Engineer: What surface of this DUF2958 domain-containing protein does the nanobody cover?

Analyst: A largely hydrophobic patch of strands and loops, with some glutamates and the edge of a helix. Every structure and binding effect here is predicted, not measured.

Engineer: I number each chain sequentially, without an antibody numbering scheme.

The target is: MIEIQRERRGYDFVPTEATEWAKLYSTENVKAGEKLLVAHYFIGGMDWYVAEIDVEASLAFGYAMLRQGGDEWGYFSLDELEKIAVHPIAVVERDLYWTPKPAREVLPPEAWDWGE

The starting nanobody, our first template, is: QVQLQESGGGLVMTGGSLRLSCAVSGRNIIVVLMAWFRQAPGKEREFVSGMWWYDGKTYSADSVKDRFTISRDKTKNTVYLQMNSLKPEDTAVYYCAALVVTRSESGLERSLYLYWGQGTQVTVSS

Structure prediction before any mutation:
Amino acid sequence: MIEIQRERRGYDFVPTEATEWAKLYSTENVKAGEKLLVAHYFIGGMDWYVAEIDVEASLAFGYAMLRQGGDEWGYFSLDELEKIAVHPIAVVERDLYWTPKPAREVLPPEAWDWGE
Amino acid sequence: QVQLQESGGGLVMTGGSLRLSCAVSGRNIIVVLMAWFRQAPGKEREFVSGMWWYDGKTYSADSVKDRFTISRDKTKNTVYLQMNSLKPEDTAVYYCAALVVTRSESGLERSLYLYWGQGTQVTVSS
């Protein structure tokens, strides 16, 4: 992935540790509430939590808290998120202090039974 | 797909007022932020004022913050820019921008993208 907003952020949007995150499709046998959330991205009160990634495709599976009825598991492009810039207001940020944790410690109960 | 329609531009004398409107339409969309930008001839496009759609918080450029007010009608996905005490320096094409999430029909895929309107001309004469 080519990062366009890297200088503005001052850090890597997709960190080198992403190669160690669960691969896309690899947690199908893990209950949604037990899936490990390995990264947190945010903009304007919205959150994107990553459970699985394909680093070469910049494609993630995880939980998006978009508000307005948009809180759900799904797929999203980290390349698309990285490119968002509403200068000078915002870019999508990666939570640099995030530690991996089970989804049930962060997400509401309706997210824990997805896919059952 | 996602469309933005600006209106309300025109010719006005120095010291006058105008109100711009921008409506967002599209299927399976969630509006995240709406903003106004402007571009004067020979200049770069610049931010004017914006609003986070979830909580209504606003931010305006220092050059306009005491003269321009951004507001909205949530039920119509419409943002407004009330421009008061207009100056010749405010002459520009004003663009609406919307940061929008679109969802696939399955609900499994999401895309976040910044959409732009076609612009509306504001001319402030002395």

What does V31I do in CDR1?

Analyst: Binder V31 makes a backbone hydrogen bond with target Q68. The variant ranks about level with the template. I31 keeps that bond, which probably depends little on the side chain.

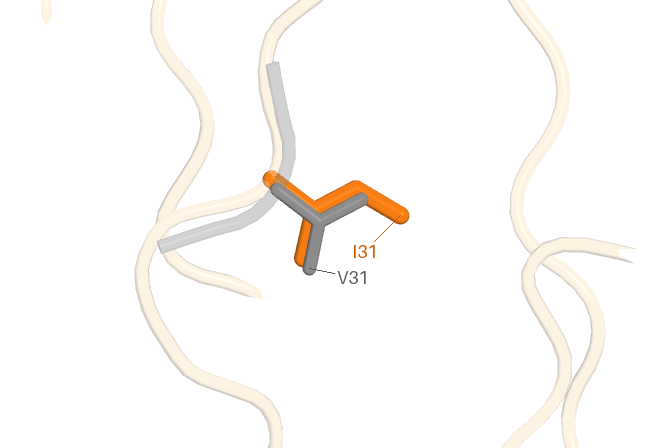
V31I, with no target residue near enough to draw; close-ups show the old side chain in gray, the new in orange and target residues in blue. In every panel, a dashed line is a polar contact in that particular model; some don't hold up in repeat predictions, and the text doesn't count them.

Engineer: And L114Y, in CDR3?

Analyst: L114 rests against target V86. This variant is a poorer predicted binder. Tyrosine only grazes A85 and V86, and the binder's framework residue F37 loses V86 too. The ring seems to fit less well than leucine.

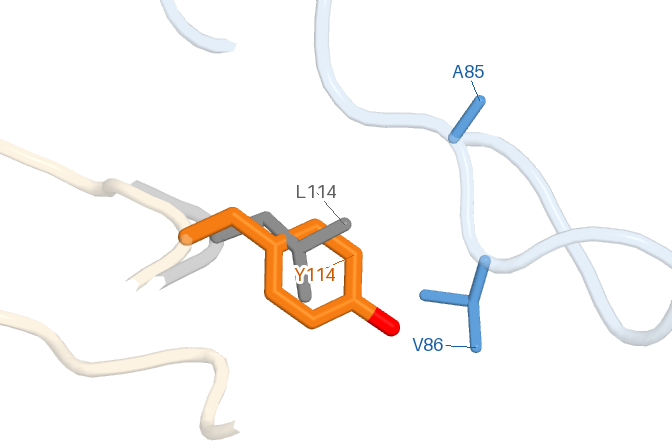
L114Y beside target A85 and V86.

Engineer: What about E109Q, in the same loop?

Analyst: E109 just brushes target Y75. The ranking hardly moves. Glutamine brushes it likewise, suggesting that the charge matters little.

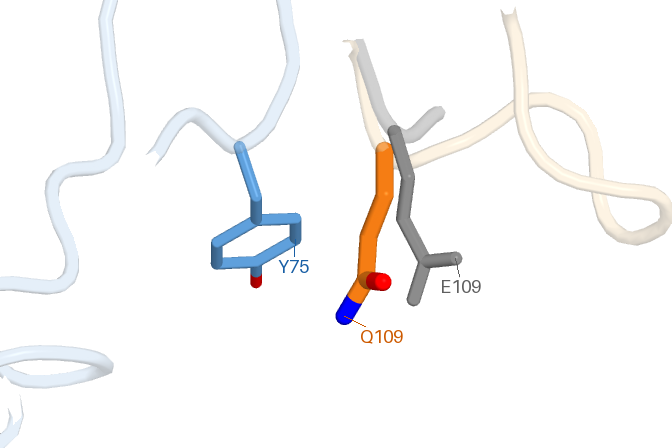
E109Q near target Y75.

Engineer: How does L99D fare?

Analyst: L99, in CDR3, lies against target I84. The variant ranks far lower. Its complex cannot be modelled reliably, so there are no new contacts to interpret. Burying a charge against a hydrophobic surface is costly, which may explain it.

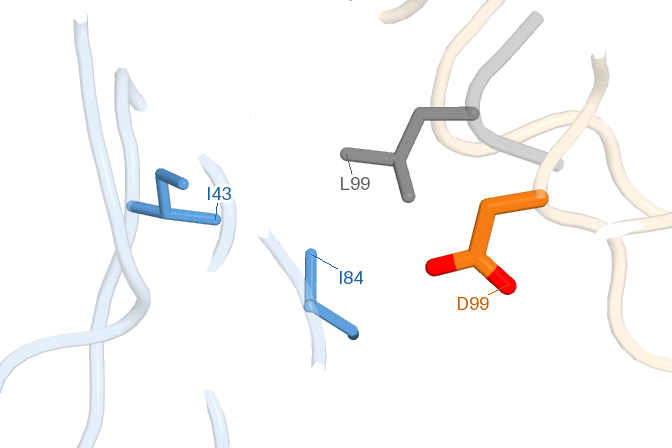
L99D with target I43 and I84.

Engineer: Suppose we make L114P?

Analyst: That replaces the leucine touching target V86, and gives a poorer predicted binder. Proline makes only glancing contact with I84. Like tyrosine, it gives up the close fit to V86, the likely shared cause.

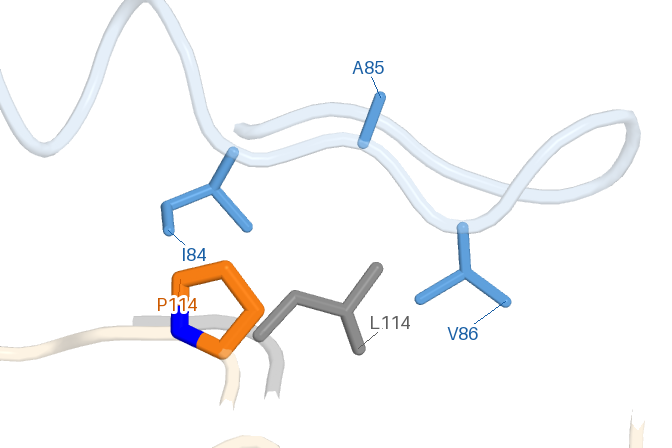
L114P with target I84, A85 and V86.

Engineer: In CDR2, what happens with W52Y?

Analyst: W52 spreads across target I43, G44, I89 and A90. The variant ranks much like the template, which stays. Tyrosine keeps G44 and A90 and hydrogen-bonds to the backbone of I89, while binder V31 loses its bond to Q68. The new bond may offset the smaller ring and that loss.

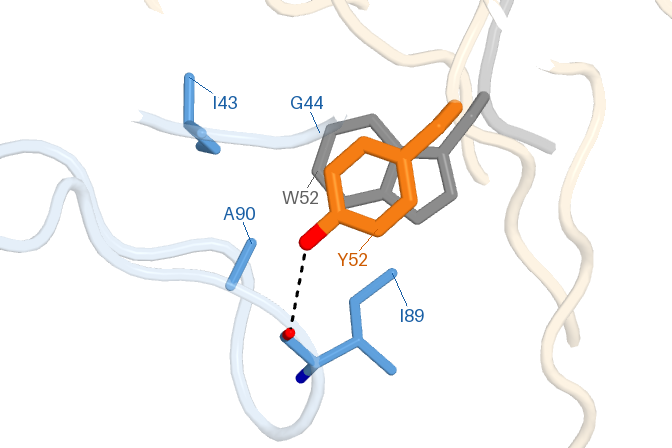
W52Y among target I43, G44, I89 and A90.

Engineer: And L33V, in CDR1?

Analyst: L33 touches target V86 and I89. With valine, the design is a far poorer predicted binder. V33 reaches only V86, and binder L114 loses V86, although F47 gains target H87. The shorter side chain may unsettle this hydrophobic cluster, but the contacts hardly account for so large a drop.

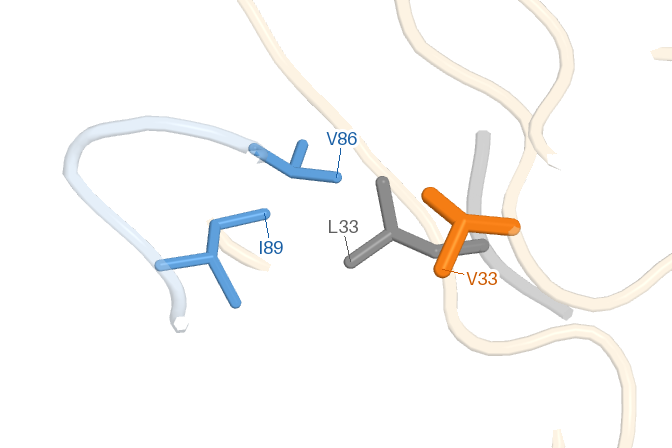
L33V facing target V86 and I89.

Engineer: What comes of R110F, in CDR3?

Analyst: R110 lies against target E72 and forms a salt bridge with it. It also hydrogen-bonds to the backbone of W73 and pairs backbone to backbone with Y75. The variant ranks higher and becomes the template. Phenylalanine keeps the Y75 pairing and covers A64, E72, W73 and G74. Glycine leaves room on a strand's surface, so a flat ring probably gains more there than an exposed salt bridge offers.

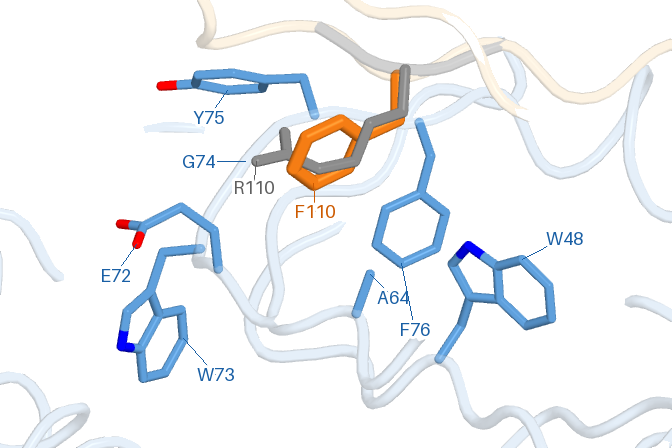
R110F with target W48, A64 and the strand from E72 to F76.

Engineer: With F110 in place, what does V101I do?

Analyst: V101, also in CDR3, meets target L66. Here the ranking is lower. Isoleucine still meets L66, so the contacts leave this unexplained; perhaps the extra carbon crowds the site.

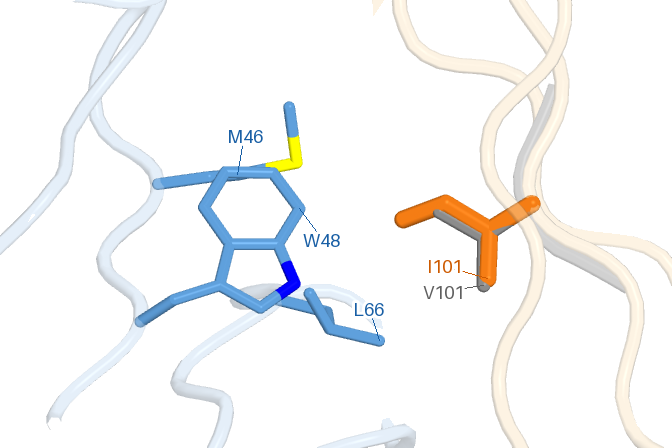
V101I near target M46, W48 and L66.

Engineer: How about L112F?

Analyst: L112 nestles among target W48, L81 and I84, with a backbone hydrogen bond to E80. The replacement yields a poorer predicted binder. Phenylalanine keeps all those partners, and binder W52 gains M46, so no lost contact explains it. The pocket may suit leucine's shape better than a rigid ring.

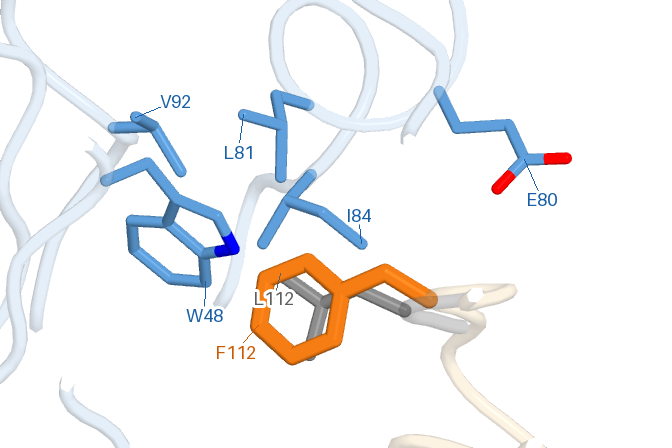
L112F amid target W48, E80, L81, I84 and V92.

Engineer: And R103K, elsewhere in CDR3?

Analyst: In this template, R103 leans against target E72. The rank is essentially unchanged, so arginine stays. Lysine forms a salt bridge with E72, suggesting that either positive side chain serves.

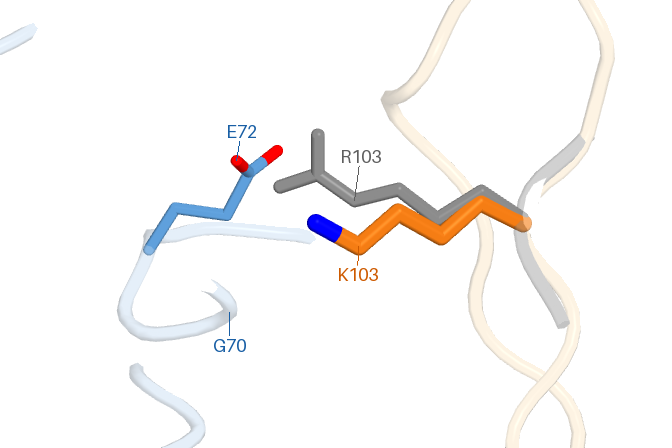
R103K near target G70 and E72.

Engineer: What if L114P is made on the F110 template?

Analyst: L114 still sits against target V86. The variant ranks lower here too. Proline again merely skims I84, and binder I30 loses Q68. Missing V86 remains the likely cost, though proline also constrains the backbone.

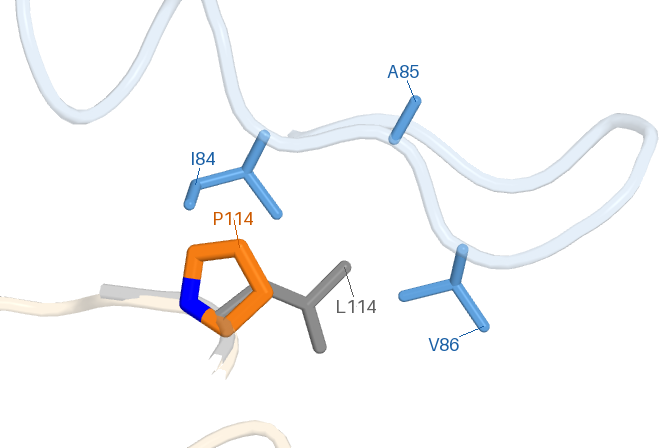
L114P on the F110 template, with target I84, A85 and V86.

Engineer: What does Y59F change in CDR2?

Analyst: Y59 has only marginal contact with target I89. The variant is a comparable predicted binder and is not kept. Phenylalanine settles against I89 and binder I30 gains G70, but L33 loses I89. These shifts may cancel out.

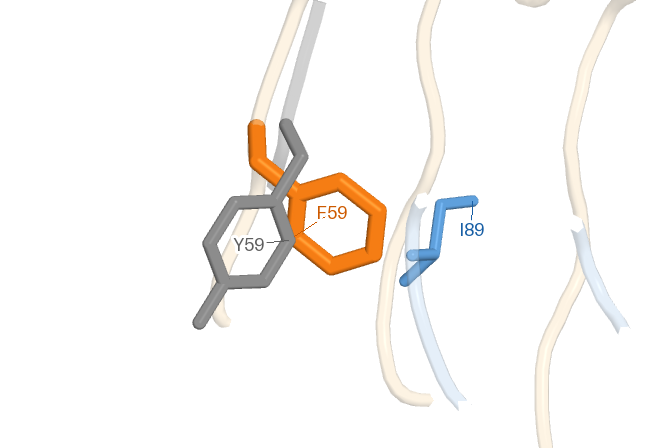
Y59F beside target I89.

Engineer: And E109I?

Analyst: E109 still lies at the fringe of target Y75. The ranking stays about where it is. Isoleucine gets no firmer hold, so charged, polar and hydrophobic side chains all seem tolerated at this edge.

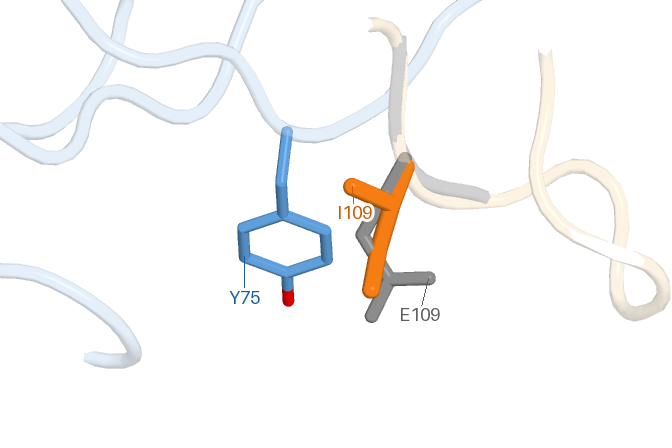
E109I near target Y75.

Engineer: How does V32L do in CDR1?

Analyst: V32 contacts target M46. This variant is a better predicted binder and becomes the template, with F110 retained. Leucine reaches W48 as well as M46. Binder W52 gains M46, and Y54 gains G45 and Q68, while L33 loses I89. The longer side chain probably fills spare hydrophobic space. Evidently L33 can do without I89, so that loss alone is unlikely to explain L33V.

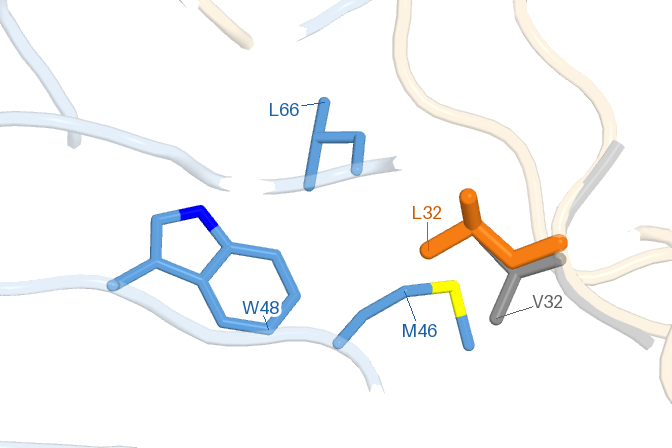
L32 replacing V32 beside target M46, W48 and L66.

Engineer: What about Y113F, in CDR3?

Analyst: Y113 lightly touches target I84. The variant ranks on a par with the template and is not adopted. Phenylalanine's contact is just as light, so the hydroxyl seems dispensable. Binder L33 loses V86 and R103 loses the salt bridge it makes with E72 in this template, without evident cost.

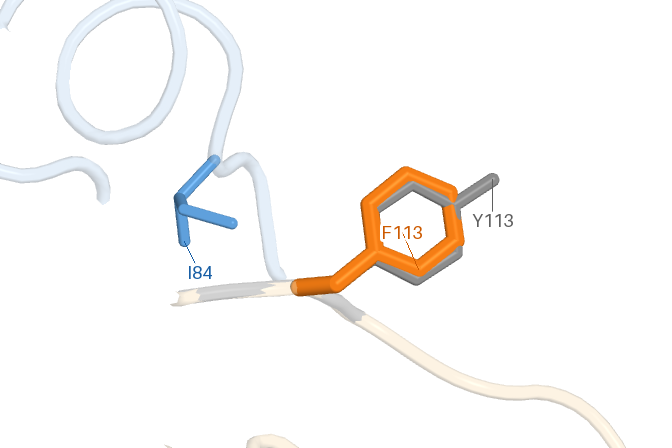
Y113F near target I84.

Engineer: Which design is best overall?

Analyst: The one carrying R110F and V32L. It ranks far higher than the start, and its interface is predicted with confidence.

Its sequence is: QVQLQESGGGLVMTGGSLRLSCAVSGRNIIVLLMAWFRQAPGKEREFVSGMWWYDGKTYSADSVKDRFTISRDKTKNTVYLQMNSLKPEDTAVYYCAALVVTRSESGLEFSLYLYWGQGTQVTVSS

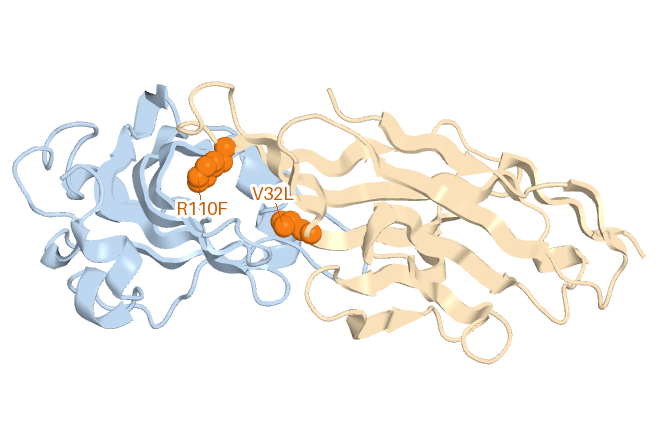
The final complex, with the target in pale blue, the binder in pale orange and the changed side chains, L32 and F110, as orange spheres.

Engineer: So what does this target want from a binder?

Analyst: The predictions favor hydrophobic side chains of well-matched shape. They prefer phenylalanine at binder position 110, over the target strand around G74, and leucine at 32, against M46 and W48. They also favor keeping L99 against I84, L33 and L114 around V86, L112 among W48, L81 and I84, and V101 against L66. Binder L108 and F110 pair with the backbone of target Y75 and S111 hydrogen-bonds to E80, though no variant isolates the worth of those bonds.

Position 52 accepts tryptophan or tyrosine, and 103 arginine or lysine, while 31, 59, 109 and 113 tolerate the replacements tried. The predictions argue most strongly against aspartate at 99 and valine at 33, and also against extra bulk at 101 or 112 and tyrosine or proline at 114.